The target is a transport-associated domain protein from Planctomycetales.

Target sequence (residues cited without a prefix): MASSEAKDIPQQARTALSNSSIHALREVSVELTSEAIVLSGRVATFYHKQLAQEVVRTVLNDYPLVNSIHVEYADSH

Starting antibody Fv (heavy chain H: and light chain L:, each numbered sequentially): VH: EVKLQESGPSLVKPSQTLSLTCSVTGDTLHVNDLSWIRQFPGNRLEYMGFVDYNGDTLYNPSLKSRISITRDTSKNQYYLDLNSVTTEDTAVYYCANEQLSYWGQGTTVTVSS VL: DIELTQSPATLSVTPGNSVSISCRASQSLDFEFGASLLFWYQQKSHESPRLLIKYASTLESGIPSRFSGSGSGTDFTLSINSVETEDLAVYFCQQNQNVPMTFGGGTKLEIK

Backbone model:
Amino acid sequence: MASSEAKDIPQQARTALSNSSIHALREVSVELTSEAIVLSGRVATFYHKQLAQEVVRTVLNDYPLVNSIHVEYADSH
Amino acid sequence: EVKLQESGPSLVKPSQTLSLTCSVTGDTLHVNDLSWIRQFPGNRLEYMGFVDYNGDTLYNPSLKSRISITRDTSKNQYYLDLNSVTTEDTAVYYCANEQLSYWGQGTTVTVSS
Amino acid sequence: DIELTQSPATLSVTPGNSVSISCRASQSLDFEFGASLLFWYQQKSHESPRLLIKYASTLESGIPSRFSGSGSGTDFTLSINSVETEDLAVYFCQQNQNVPMTFGGGTKLEIK
Repeated sequence: MASSEAKDIPQQARTALSNSSIHALREVSVELTSEAIVLSGRVATFYHKQLAQEVVRTVLNDYPLVNSIHVEYADSH
Repeated sequence: EVKLQESGPSLVKPSQTLSLTCSVTGDTLHVNDLSWIRQFPGNRLEYMGFVDYNGDTLYNPSLKSRISITRDTSKNQYYLDLNSVTTEDTAVYYCANEQLSYWGQGTTVTVSS
Repeated sequence: DIELTQSPATLSVTPGNSVSISCRASQSLDFEFGASLLFWYQQKSHESPRLLIKYASTLESGIPSRFSGSGSGTDFTLSINSVETEDLAVYFCQQNQNVPMTFGGGTKLEIK
């Protein structure tokens, strides 16, 4: 597990999300910090927010994950 | 390593509000969303709801009008309020991260008249 | 709600033998990329639940290899090869496919 694989971590997450059959998940942004993968963006429902992180977790094991996606329905009050 | 610990009263009277605190210490990067789960006598587990990184909440519809989950980001503390309790709310209450891979030790709450 | 039905409710085994625990979901738990949103937990007496298996078949870090999970769709199995006395516990399945997240009713494993 070389450092080049560590540089590939956010790209693995981006690829998984971009290949999702769910359009909203293809719009989710991925960044890698020194401490975690961070998911960001806006989705319509909590269901989509949860699914985005499940997509990432199916391809990445054990990496710390922060889900900072905003749920637009909750924000549209 | 991350630690989650529930605290609050162990005895609550019917019709009152059950209020619990979950304190998160250690490697807090693994706990960004916080869930509450309870376990009834006889082992049945019920997912109650969570609060996410942004402060948005999702509740089990069975609890919808009675439950409130909040957080204090400056203290790494999370709160559960359950209103209008009955003896059927007697359970062990757990907090856990979103993935349910880190759990607190649980706190037993008895609702008794 | 997605209902999870576990069987058997109670299981007695002699140490060294193998066992299987079934979880059946009321709806498919299949997700994307061949994954199923089904998880297995162990709960020993007076302890909180402990995650064993993620995504139906992925062993959680630190869990002994005698534990394994299999299945897809609506039918899932937790297997324990060569049961040890420390495996005395209640075992739960849990799903993340739909809201609210739900748990199976549990299977109590007893050691003879």

All structures and binding effects here are predicted by computation rather than measured.

## Trial 1

With the starting design as template, what follows from N to D at position H:54 and Y to F at position L:55?

Prediction: Predicted affinity decreases. H:N54 hydrogen-bonds to H70 and the backbone of S68 and I69, and L:Y55 to E54. The variant cannot be placed reliably, but both substitutions remove hydrogen-bond donors, a plausible cost.

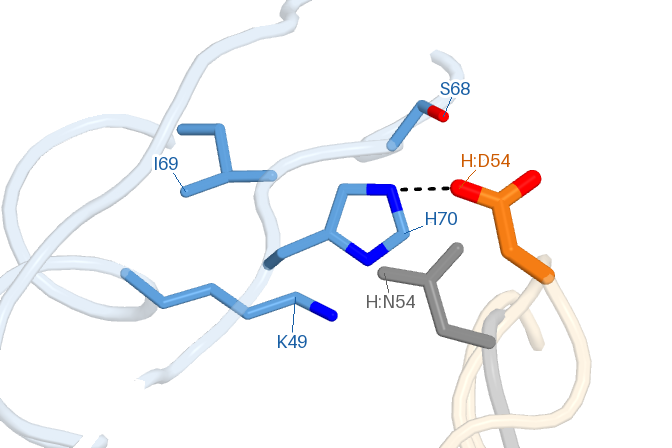
N to D at position H:54, old side chain gray and new orange, with target S68, I69 and H70 in blue. Here and below, any dashes link polar atoms that lie close in one sampled model; the description keeps to bonds found in a majority of the models.

## Trial 2

What about D to S at position H:52, N to Y at H:54 and E to A at L:32?

Prediction: Predicted binding is weaker. The new pose is uncertain, though serine cannot reproduce H:D52's salt bridge with K49, nor alanine L:E32's hydrogen bonds to S20 and the S21 backbone.

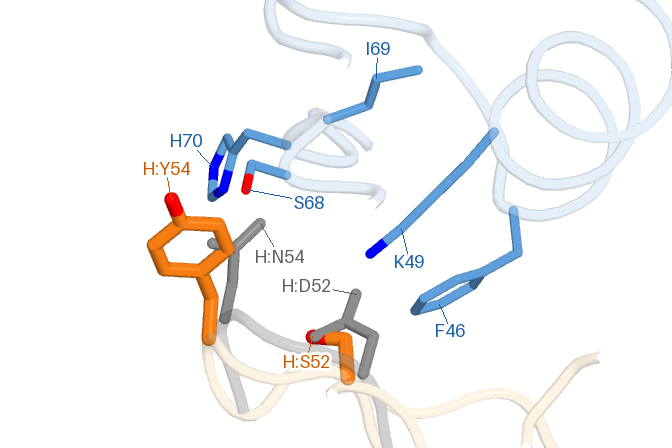
D to S at H:52 and N to Y at H:54, near K49, S68 and H70.

## Trial 3

What does T to K at position L:58 do?

Prediction: Predicted affinity is essentially unchanged, and the template stays. Threonine grazes N61, whereas the longer lysine hydrogen-bonds to the backbone of target T58, apparently to little benefit.

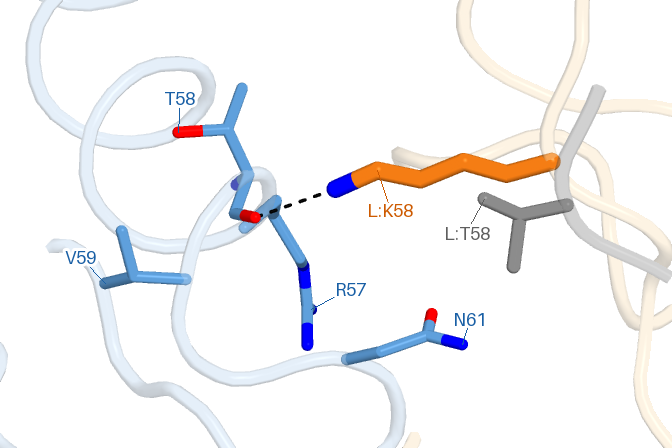
T to K at L:58, near target T58 and N61.

## Trial 4

How does N to Y at position H:54 fare alone?

Prediction: Expected binding is similar, so the template stands. Tyrosine keeps the S68 backbone bond and lies against I69 and H70 instead of bonding to them. H:D33 gains a salt bridge with K49, while H:D52 and H:Y53 lose packing. This tolerance suggests that trial 2's loss involved its other substitutions.

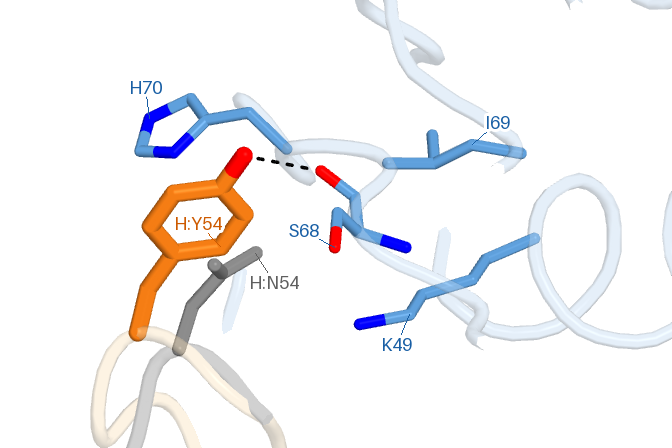
N to Y at H:54, beside S68, I69 and H70.

## Trial 5

What follows from L to M at position L:37, F to D at L:39 and Y to F at L:55?

Prediction: The variant is expected to be a weaker binder. All three original residues meet E54, L:F39 only marginally. No dependable pose emerges, but adding negative charge near E54 while removing its hydroxyl partner is probably unfavorable.

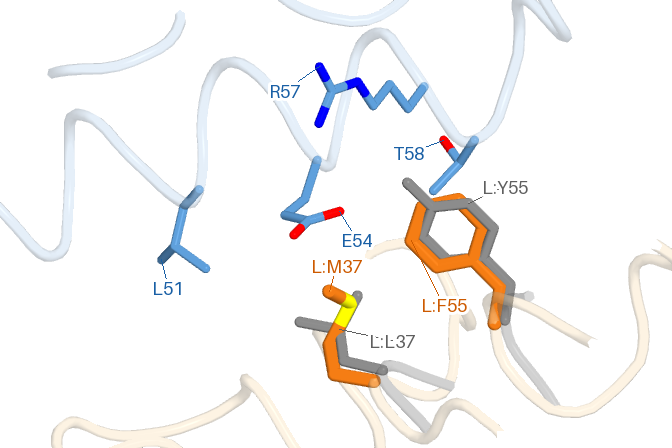
L to M at L:37 and Y to F at L:55, overlaid on the template's pose near E54, R57 and T58.

## Trial 6

What happens with L to R at position H:29, H to Y at H:30 and T to K at L:58?

Prediction: Predicted affinity increases, and this becomes the template. H:R29 keeps leucine's contact with E35 and also reaches P64. H:Y30 still rests on P64 and adds a hydrogen bond to the D62 backbone. L:K58 only brushes target T58 and was neutral alone, so the heavy-chain pair seems the likelier source.

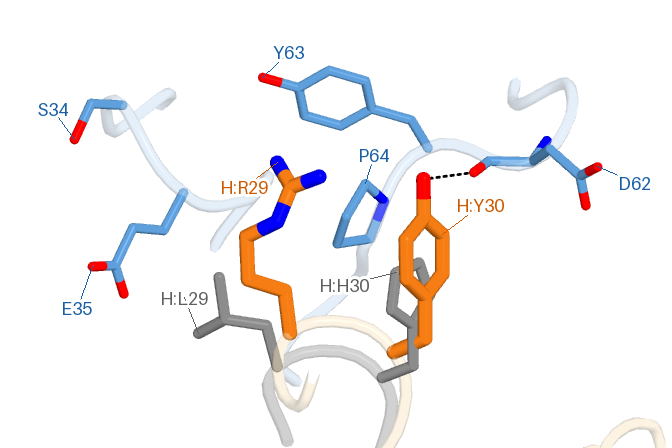
L to R at H:29 and H to Y at H:30, near E35, D62 and P64.

## Trial 7

What about Y to V at position H:30, E to Y at H:98 and K to S at L:58?

Prediction: The set is predicted to diminish binding. H:V30 and L:S58 make no lasting contact. H:Y98 leans on Q50 but lacks glutamate's hydrogen bonds to Q50 and Q53, and H:N32 loses its L65 backbone bond. Lost polar pairing may be responsible.

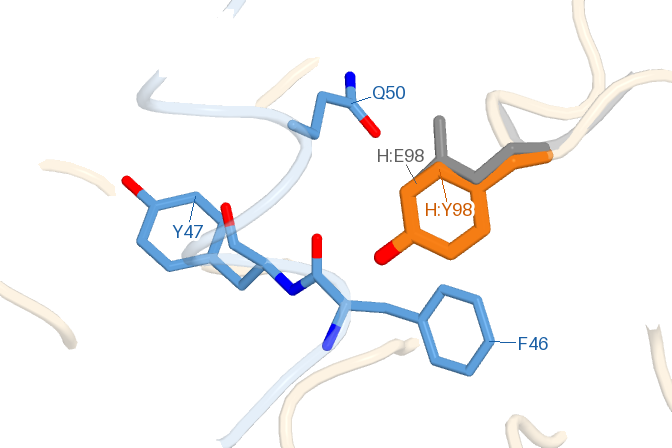
E to Y at H:98, near Y47 and Q50, with the template overlaid on the new pose.

## Trial 8

How do Y to K at position H:53 and D to N at H:56 affect binding?

Prediction: Predicted binding is far weaker. In the template, H:Y53 covers V66 and S68, and H:D56 touches F46. The variant's placement is unresolved, but a flexible, charged lysine may replace the ring poorly.

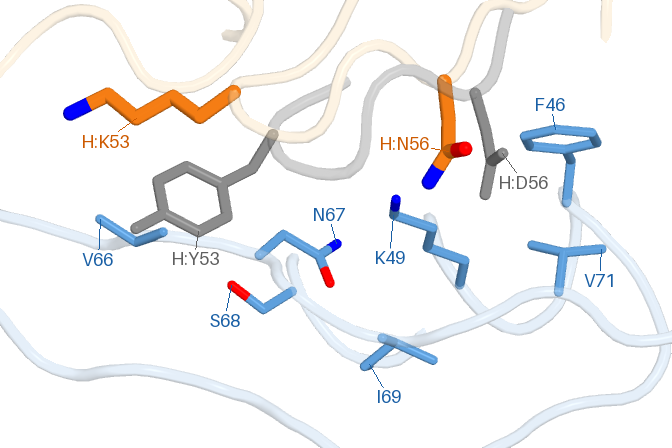
Y to K at H:53 and D to N at H:56, near F46, V66 and S68.

## Trial 9

What does E to D at position H:98 do?

Prediction: Predicted affinity holds about level, leaving the template unchanged. The shorter acid keeps the Q53 hydrogen bond, avoids the like-charged E54 and pairs with R57. Losing the Q50 bond may offset this.

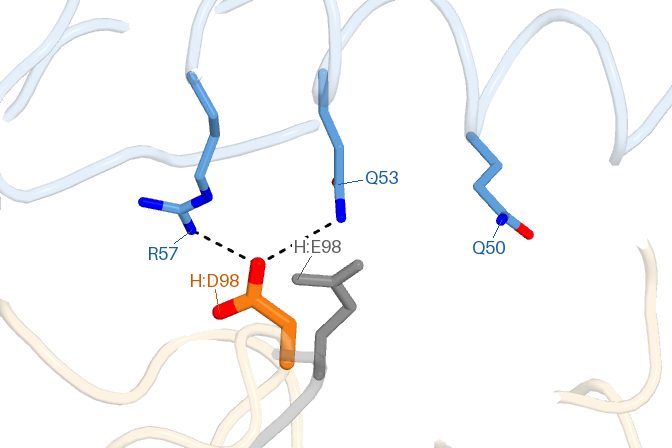
E to D at H:98, with Q50, Q53 and R57.

## Trial 10

What follows from Y to I at position H:30, D to G at H:52 and F to L at L:31?

Prediction: Predicted affinity decreases sharply. The substitutions remove the tyrosine at D62 and P64, the acid paired with K49, and the ring against L51, E54 and V55. Without a trustworthy pose, the cause remains open.

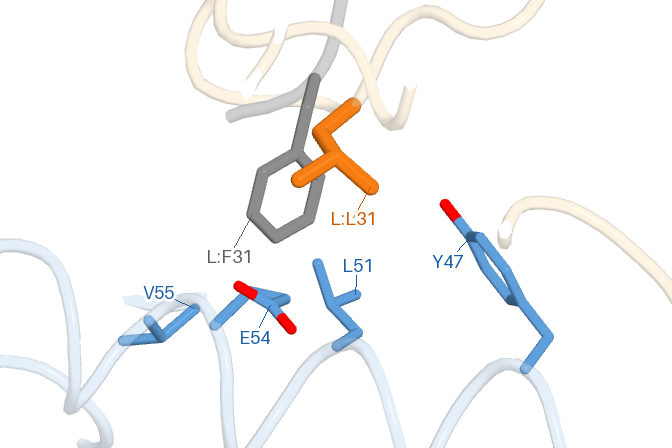
F to L at L:31, near L51, E54 and V55.

## Trial 11

How does M to K at position L:101 fare?

Prediction: It is predicted to boost binding and joins the template. Methionine has no stable contact, whereas lysine's amine donates a hydrogen bond to Q50, a likely source of the gain. L:N98 also settles against Y47, and H:E98 no longer sits close to E54.

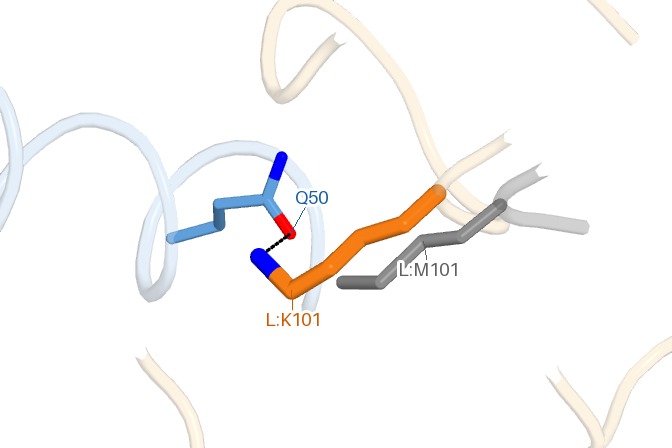
M to K at L:101, beside Q50.

## Trial 12

What happens with Q to S at position H:99 and S to K at H:101?

Prediction: Predicted binding is stronger, and both are carried forward. Previously unengaged, position H:101 now forms a salt bridge with D62. That may outweigh H:S99's reduced contact with R57 and the lost bond between L:K101 and Q50, though neither substitution is tested alone.

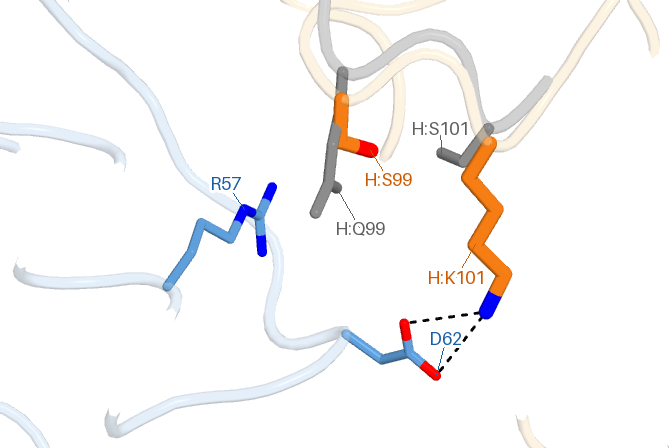
Q to S at H:99 and S to K at H:101, with R57 and D62.

## Trial 13

What about D to E at position H:56, K to N at H:101 and F to L at L:31?

Prediction: A weaker binder is expected. H:N101 gives up the D62 salt bridge, H:E98 loses its own with R57, and leucine only skims the helix that L:F31 pressed against. New hydrogen bonds, from H:E56 to the V71 backbone and H:S99 to R57, apparently cannot compensate.

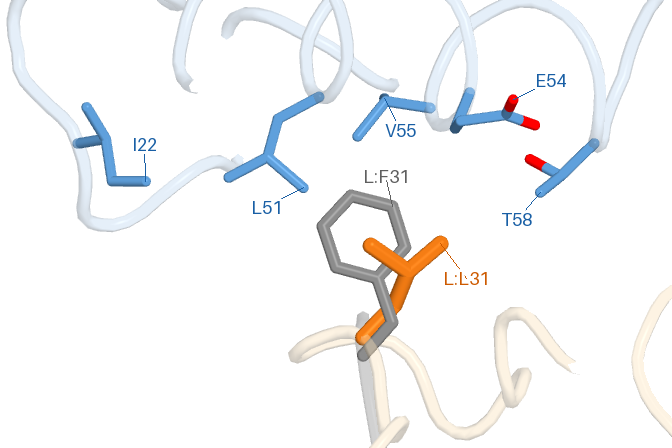
F to L at L:31, near L51, E54, V55 and T58.

## Trial 14

How do Y to K at position H:30 and Y to D at L:55 affect binding?

Prediction: They are predicted to diminish binding greatly. H:K30 loses contact with P64. L:D55 forfeits tyrosine's E54 hydrogen bond and packing against R57 and T58, and its negative charge probably repels the nearby E54.

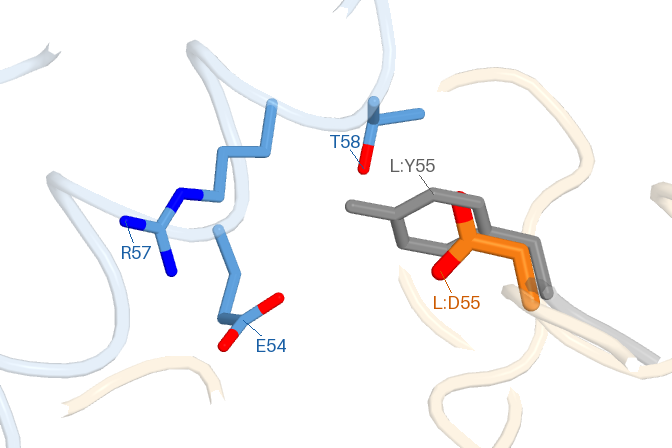
Y to D at L:55, with E54, R57 and T58.

## Trial 15

What follows from E to D at position H:98, E to D at L:32 and Q to R at L:97?

Prediction: This is expected to be a stronger binder and becomes the template. H:D98 retains the R57 salt bridge and adds a Q53 hydrogen bond. L:D32 adds a bond to the S21 side chain, and L:R97 bonds to Y47, which glutamine only grazed. Neighboring residues gain contacts with I22, Y47 and Q50, so the benefit may be shared.

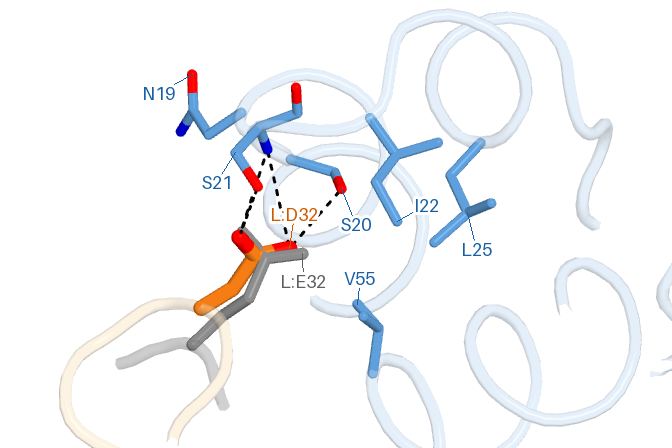
E to D at L:32, near S20, S21 and I22.

## Trial 16

What happens with D to E at position L:32 and N to S at L:96?

Prediction: Predicted affinity decreases. L:E32 preserves aspartate's contacts with S20 and S21. L:S96 keeps its backbone bond to Q50 but seems too short to reach E54 as asparagine did. The neighboring contacts gained in trial 15 also disappear.

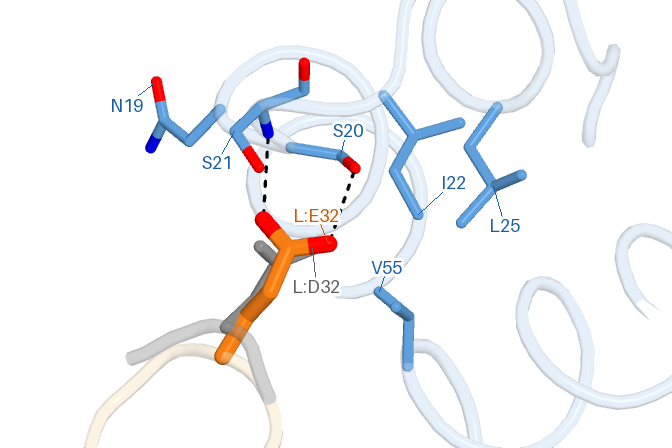
D to E at L:32, near S20, S21 and I22.

## Trial 17

What about Y to V at position H:30, D to P at H:52 and N to E at H:54?

Prediction: Predicted binding is weaker. Valine loses the packing against D62 and P64, proline the K49 salt bridge, and glutamate the bonds to the S68 and I69 backbone. These losses presumably outweigh gains elsewhere, including a salt bridge between H:R29 and E35.

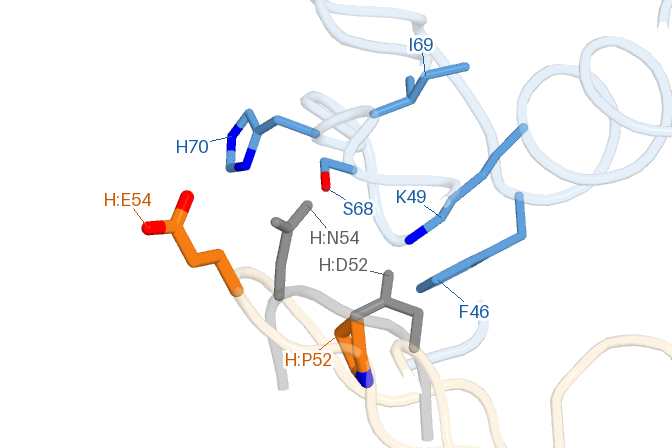
D to P at H:52 and N to E at H:54, near K49, S68 and I69.

## Trial 18

How do Y to A at position H:53, K to R at H:101 and Y to H at H:102 fare?

Prediction: A much weaker binder is expected. H:R101 preserves the D62 salt bridge, but H:H102 loses tyrosine's hydrogen bond and packing there. H:A53 no longer covers V66 and S68, and neighboring bonds to the L65 and S68 backbone vanish. Removing the tyrosines is the likelier cause.

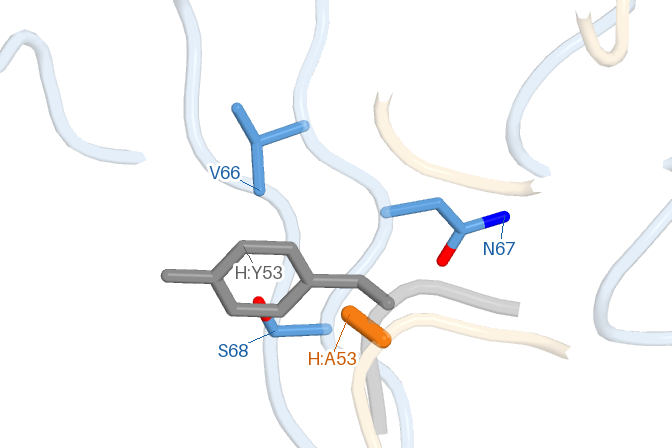
Y to A at H:53, beside V66, N67 and S68.

## What the target wants

The best design, from trial 15, is predicted to bind far more strongly than the start: VH: EVKLQESGPSLVKPSQTLSLTCSVTGDTRYVNDLSWIRQFPGNRLEYMGFVDYNGDTLYNPSLKSRISITRDTSKNQYYLDLNSVTTEDTAVYYCANDSLKYWGQGTTVTVSS VL: DIELTQSPATLSVTPGNSVSISCRASQSLDFDFGASLLFWYQQKSHESPRLLIKYASKLESGIPSRFSGSGSGTDFTLSINSVETEDLAVYFCQQNRNVPKTFGGGTKLEIK

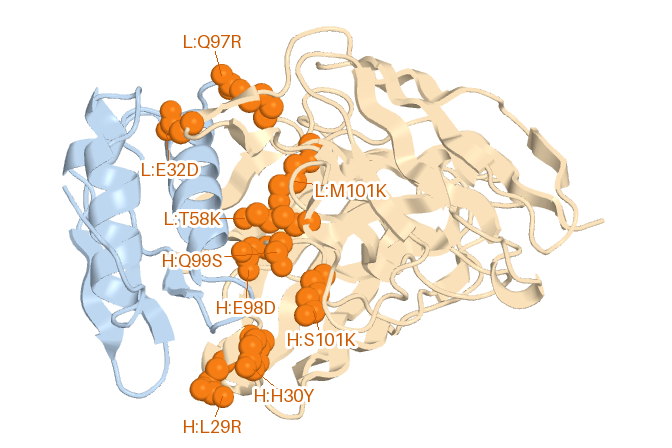
The final complex, target pale blue and binder pale orange, with substituted side chains as orange spheres.

It carries H:R29, H:Y30, H:D98, H:S99, H:K101, L:D32, L:K58, L:R97 and L:K101. Only L:K101 shows a predicted gain in isolation, so most preferences are inferred from combinations.

The predictions favor complementary charges: acids at H:52 and H:98 for K49 and R57, and a base at H:101 for D62. They favor aromatic rings at H:30 against P64, H:53 against V66 and S68, H:102 against D62, and L:31 and L:55 along the helix bearing E54. Hydrogen-bonding side chains complete the interface: L:D32 for S20 and S21, L:N96 for E54, L:R97 for Y47, and L:K101 near Q50. Position H:54 accepts asparagine or tyrosine.

They disfavor combinations that strip those rings, break the salt bridges, or put acids at H:54, L:39 or L:55.